User: What is the target, and where does the binder sit on it?

Expert: It is a DUF6922 domain-containing protein from Carboxydocella, possibly just one domain of it. The site is mostly helical, mixing hydrophobic side chains with several arginines.

User: The binder is a 77-residue minibinder, and these are the sequences.

Target: MLPVELHQFFWEYDVQTLDQTAHWFQIIERILEYGDLEANRWLYRTYTREQIAEVVRNSRNISRRTAILWQNLLGIPKEEVVCLNTSCQRNDISFLSN

Starting binder: DELEKLFDFMEENFSPSLRKIVFNLMSDISYYFKDKKQKEKIIESALSYFKKFVSDEEELEKVSEFIKLVVKFLENQ

Co-folded model of the target and the binder:
Amino acid sequence: MLPVELHQFFWEYDVQTLDQTAHWFQIIERILEYGDLEANRWLYRTYTREQIAEVVRNSRNISRRTAILWQNLLGIPKEEVVCLNTSCQRNDISFLSN
Amino acid sequence: DELEKLFDFMEENFSPSLRKIVFNLMSDISYYFKDKKQKEKIIESALSYFKKFVSDEEELEKVSEFIKLVVKFLENQ
Repeated sequence: MLPVELHQFFWEYDVQTLDQTAHWFQIIERILEYGDLEANRWLYRTYTREQIAEVVRNSRNISRRTAILWQNLLGIPKEEVVCLNTSCQRNDISFLSN
Repeated sequence: DELEKLFDFMEENFSPSLRKIVFNLMSDISYYFKDKKQKEKIIESALSYFKKFVSDEEELEKVSEFIKLVVKFLENQ
């Protein structure tokens, strides 16, 4: 089970069903996008660089800002990052703020 | 590694409330750092922005050092 201090970032999930190993992609996505310093330190120490990089490259659920940060921090070529080459959650904002 | 050193610097030199602000500053620097080779302007703008939150000269010196570390890290990527 995830450390209790991380549960605040998973409001859409039943955190008791989240498994650090099985759900690594979803967990990494959420912490990259919504995590504070301590959460991101935990992320960096818990998962391999390759796992984090795969999420940065392939997630469509992180903002362009988050993708740029982590692409830079991990040294990932920009052309490999989906959110920097296609529409992302932040770049597809509605013109009508409902 | 070099990223752990950035995390260490923030944890060792800033209060919990400042760490949140400083972490967001790192994201801002990274966002604007793209292909523009304007590191001095980015450093100056980031520090000027942070002066709105801190007036203590010792803390400002630590923020200045951190900004330079972030820029140096990004240059080497």

How do they meet?

Expert: Every structure, gain, loss and tie described here is computed, not measured. Binder helix 1 lies against target L37, R41 and Y44, helix 2 runs from L37 to R65, I68 and N72, and helix 4 meets N72 and L73. Each mutant is compared with the baseline, the best binder so far.

User: What happens with L3I and S30G?

Expert: The pair is predicted to be harmless, with no real gain, so the baseline stays. Binder I3 keeps target Y44 and L73 but leaves W70, which binder F7 picks up. Glycine gives up the serine's hydrogen bonds to target N72 and its packing on L69. New contacts from binder N24 and S27 may compensate.

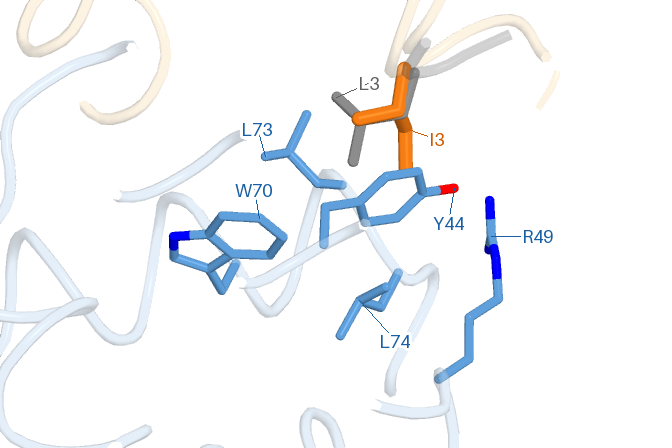
L3I near target Y44, W70 and L73, with the old side chain gray, the new one orange and target residues blue. Only one of the repeated predictions is pictured each time, with dashes for its possible hydrogen bonds; the text goes by what most predictions agree on, which may be fewer bonds.

User: And L3I with K20Q?

Expert: This mutant ranks better and becomes the baseline. Target W70 again passes from binder position 3 to F7, which also gains target N40. Binder K20 has no steady partner, while Q20 grazes target G35 and D36. Neither edit is tested alone, so the credit is shared.

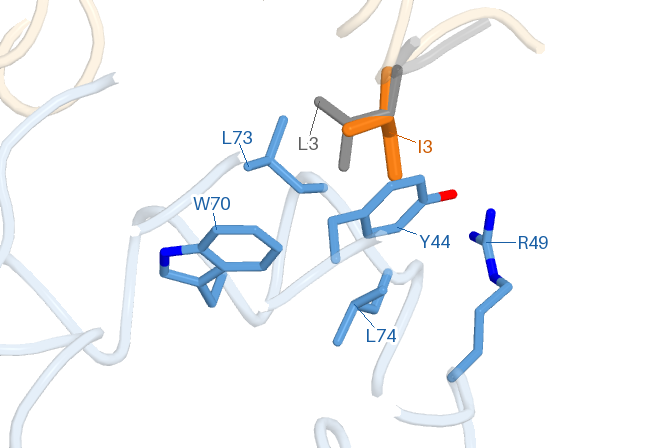
L3I with target Y44, W70 and L73.

User: What about D1F, F23L and Y31D?

Expert: They rank far worse and are dropped. Binder F1 still touches target Y44 but cannot keep the aspartate's hydrogen bond, and L23 loses the ring's contact with target N40. Binder D31 gains a salt bridge to target K78 but loses R64 and puts a charge against hydrophobic I68. The new bridge apparently cannot make up for these losses.

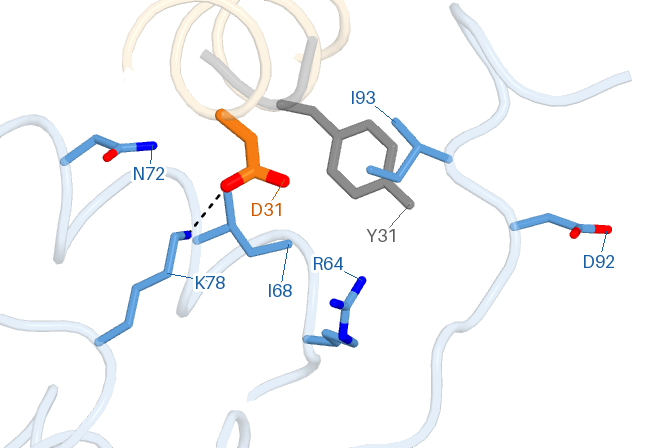
Y31D with target R64, I68 and K78.

User: How do F23V, S27E and Y31K fare?

Expert: They are predicted to diminish binding greatly, and the baseline stands. The old side chains rest on target N40, R65, and R64 with I68, respectively. The mutant has no reliable placement on the target, so there are no new contacts to explain the drop.

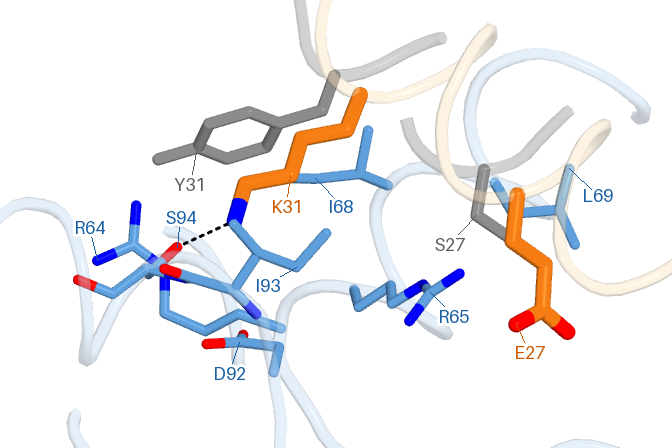
Y31K and S27E with target R64, R65 and I68.

User: What does K34Y do?

Expert: It is predicted to boost binding and is carried forward. Binder K34 makes no lasting contact, whereas tyrosine lies against target I68, K78 and L84. This is a lone edit, so the gain belongs to it, probably because the ring covers hydrophobic surface and the lysine's aliphatic stem, extending the interface.

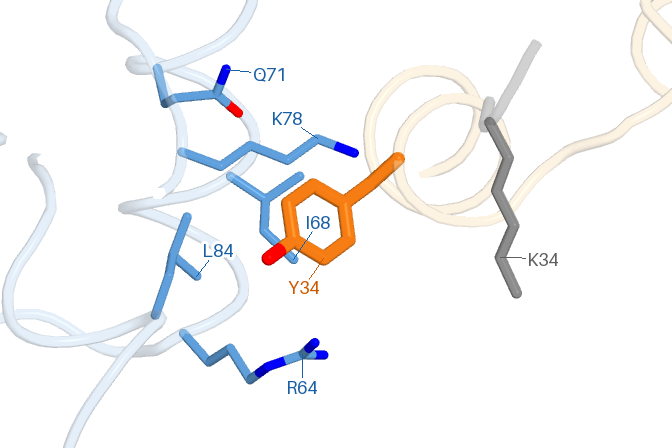
K34Y, with the old binder laid onto the new pose, near target I68, K78 and L84.

User: And I3L with L6I?

Expert: That combination ranks worse and is discarded. Binder L3 regains target W70, but position 6 loses its faint touch on target L73, and binder F7 leaves target N40. Binder K37 also comes near the like charge of target K78. The packing around F7 may be sensitive to its neighbors' shapes.

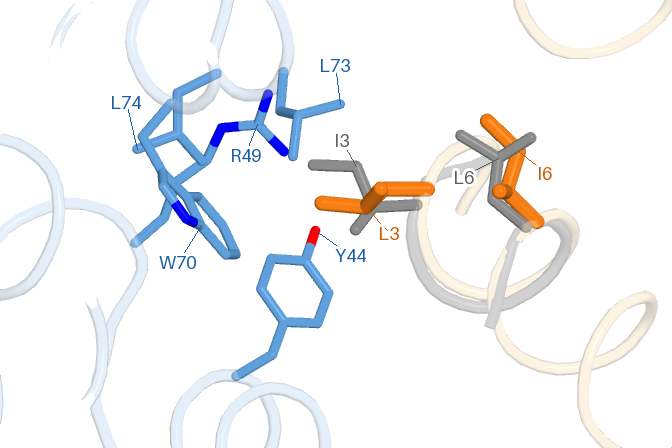
I3L and L6I with target Y44, W70 and L73.

User: What comes of K5E and K41E?

Expert: Both join the baseline, as the pair is predicted to be helpful. Neither binder position holds a target contact before or after, so contacts do not explain it. A more negative binder may suit this arginine-rich site, or its own helices may benefit.

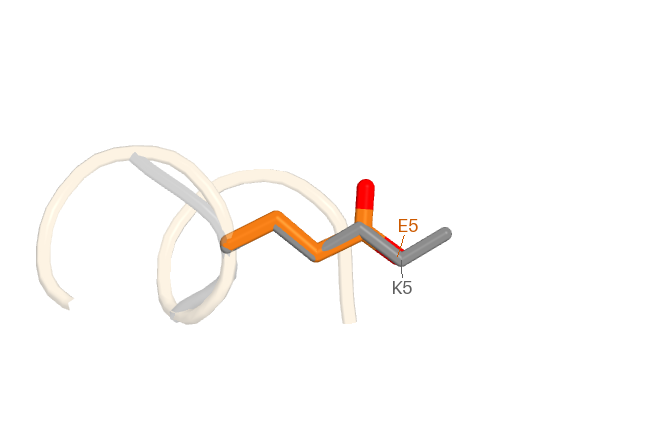
K5E, with no target residue close enough to be drawn.

User: How about E11H and L74K?

Expert: The mutant ranks far worse, leaving the baseline unchanged. Binder H11 hydrogen-bonds to target E38 and R41 but forfeits the glutamate's salt bridge to R41, and binder E4 loses its own bridge to that arginine. Binder K74 adds a hydrogen bond to target N72. The new bonds seem a poor exchange for charge pairing, though replacing a hydrophobic leucine may also cost.

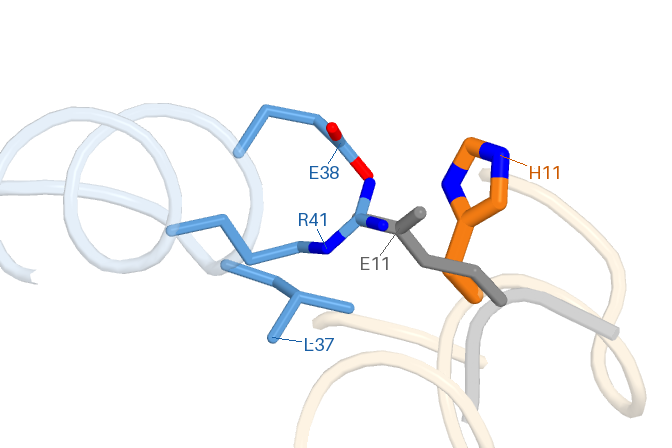
E11H with target L37, E38 and R41.

User: And L6Y with Y31Q?

Expert: Together they are predicted to be harmful and are not kept. Binder Y6, like the leucine, only brushes target L73. Binder Y31 sits against target I68, but glutamine merely skims I68 and R65. Binder M26 also loses target L69, and S30 loses its hydrogen bonds to target N72, suggesting that helix 2 loosens.

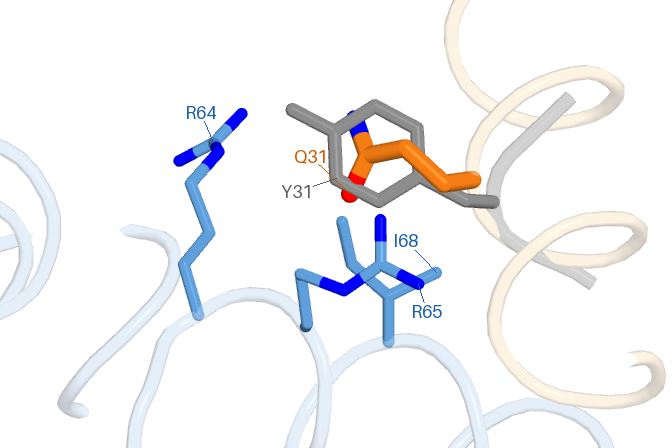
Y31Q with target R64, R65 and I68.

User: What about S30A and F73V?

Expert: They rank worse, so the baseline holds. Binder A30 keeps target L69 but not the hydrogen bonds to N72. Binder V73 hardly reaches target L73, which the phenylalanine covers, and binder Q77 loses its bonds to the backbone of target N72 and L73. The earlier mutant with S30G holds level, which casts suspicion on F73V without isolating it.

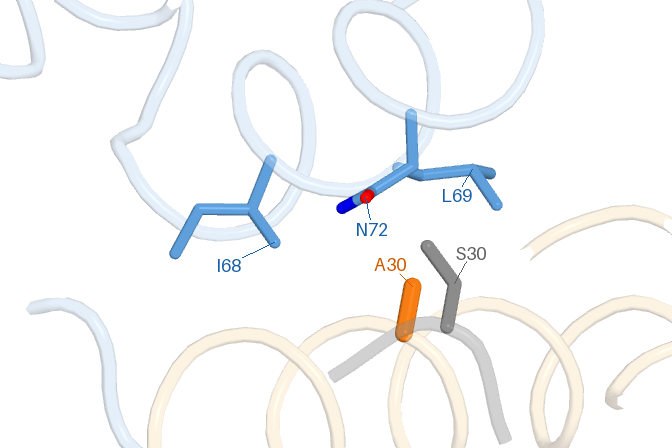
S30A with target I68, L69 and N72.

User: How do F7E, M26V and Q77I turn out?

Expert: A large loss of binding is predicted, and none is retained. In the baseline, binder F7 nestles among target L37, N40, R41, Y44 and W70, while M26 meets target L69 and Q77 bonds to the target backbone. No dependable arrangement emerges for the mutant. Putting a charge in the ring's largely hydrophobic pocket is a plausible cause, among others.

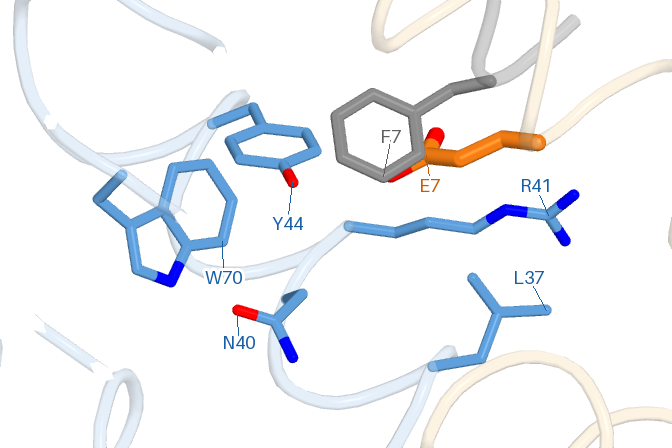
F7E with target L37, N40, R41, Y44 and W70.

User: And F7L with E11D?

Expert: This pair ranks far worse and is set aside. Of the ring's partners, binder L7 keeps only target R41. Binder D11 preserves its salt bridge to R41, but binder E4 loses its bridges to target R41 and R45. Leucine probably underfills the pocket, although the shorter aspartate could contribute.

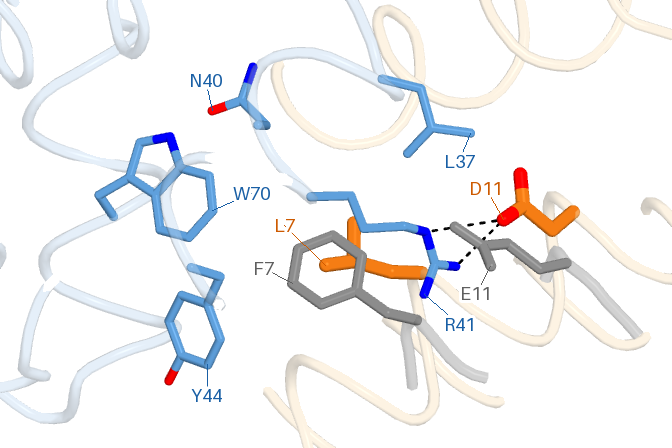
F7L and E11D with target L37, N40, R41, Y44 and W70.

User: What do R19H, S30L and Y34Q do?

Expert: They are predicted to diminish binding, and the baseline remains. Binder H19 keeps target L37 but loses the salt bridge to E38, while L30 replaces hydrogen bonding to target N72 with packing. Binder Q34 bonds to N72 but abandons target I68, K78 and L84. Given the gain from K34Y, losing that ring likely matters.

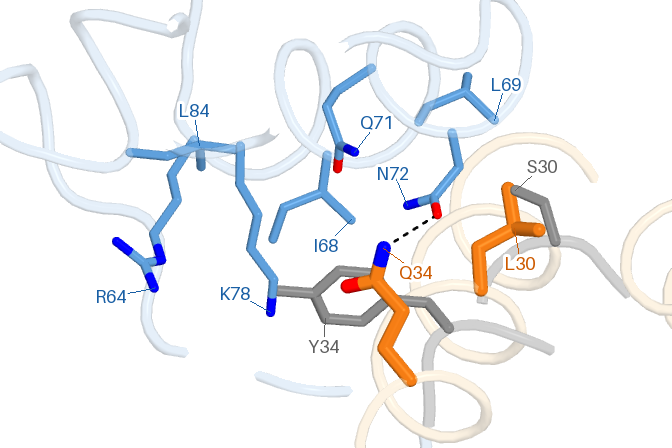
Y34Q and S30L with target I68, L69, N72, K78 and L84.

User: What about Y32E, K36G and L74F?

Expert: This mutant ranks better and takes over as the baseline. Binder position 32 stays out of contact, and G36 removes a positive charge close to target K78. Binder F74 reaches target L73 as well as N72. Less repulsion and broader packing could each help, even though binder S30 loses its side-chain hydrogen bond to N72.

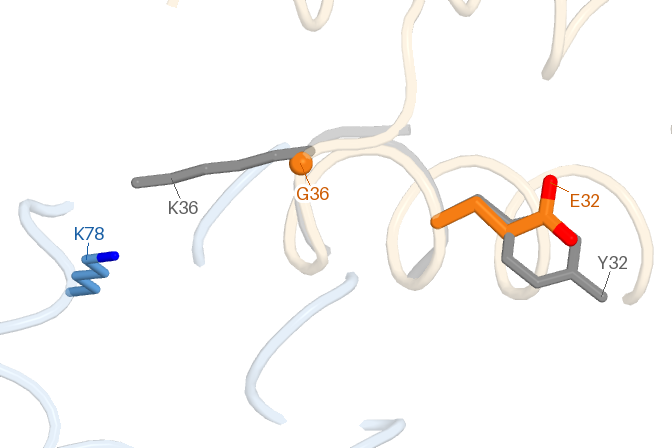
Y32E and K36G with target K78.

User: And Y31I?

Expert: It ranks about the same and is not adopted. Binder I31 keeps the tyrosine's contacts with target R65 and I68 and adds I93 and S94, while binder S27 goes from hydrogen-bonding with target R65 to simply touching it. Since the mutants with aspartate, lysine or glutamine here all fall, hydrophobic bulk may matter more than the ring itself.

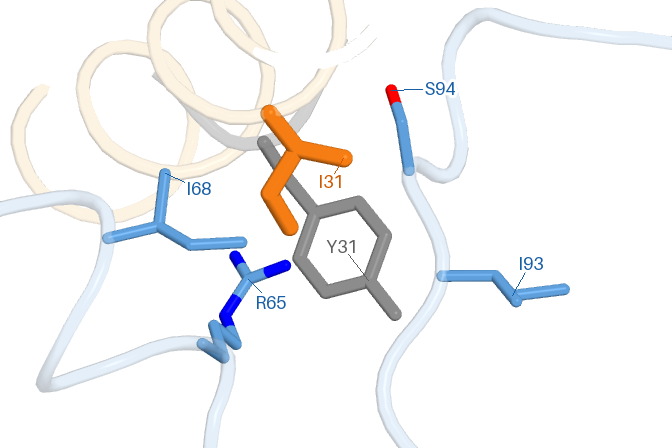
Y31I with target R65, I68, I93 and S94.

User: How do E4K, M10D and F74L fare?

Expert: They are predicted to be very harmful and are rejected. Binder E4 bridges to target R41 and R45 and rests on Y44, whereas K4 loses all that and faces R45 with a like charge. Binder D10 gains a bridge to R41 but sets a charge against target L37, and binder L74 loses target L73. Charge reversal is a likely culprit, despite new bridges from binder D8 and E11 to R45.

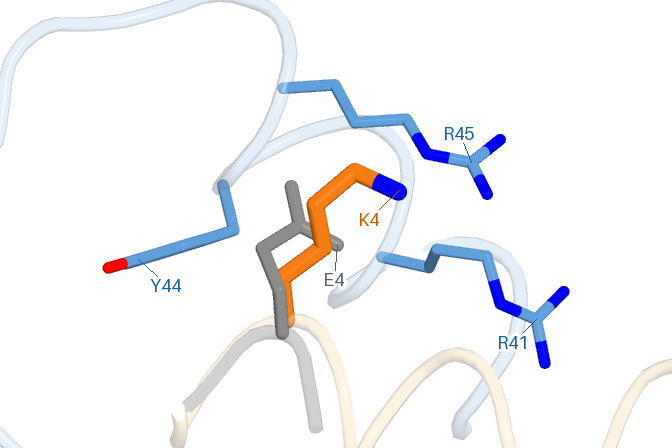
E4K with target R41, Y44 and R45.

User: Which design is best overall?

Expert: The one carrying L3I, K5E, K20Q, Y32E, K34Y, K36G, K41E and L74F. It ranks far better than the start, and its predicted interface is confident.

Final binder: DEIEELFDFMEENFSPSLRQIVFNLMSDISYEFYDGKQKEEIIESALSYFKKFVSDEEELEKVSEFIKLVVKFFENQ

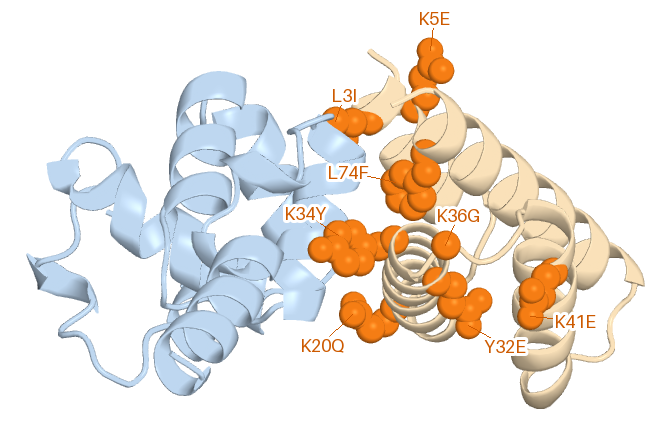
The final complex, with the target pale blue, the binder pale orange and side chains that differ from the start as orange spheres.

User: So what does this target want from a binder?

Expert: The predictions favor a large aromatic at binder position 7, among target L37, R41 and Y44, flanked by glutamates at binder 4 and 11 that pair with the nearby arginines. On binder helix 2, they favor phenylalanine at 23 by target N40, tyrosine or isoleucine at 31 against target I68, and tyrosine at 34 reaching target L84. Phenylalanines at binder 73 and 74 cover target L73, with binder Q77 bonding to the adjacent target backbone.

They disfavor shrinking those rings into small or polar side chains, placing charges on hydrophobic patches, and putting lysines near target R45 or K78. Added hydrogen bonds or salt bridges do not appear to make up for lost packing. Tyrosine at binder 34 is the best-supported gain, while most other preferences are inferred from edits made together.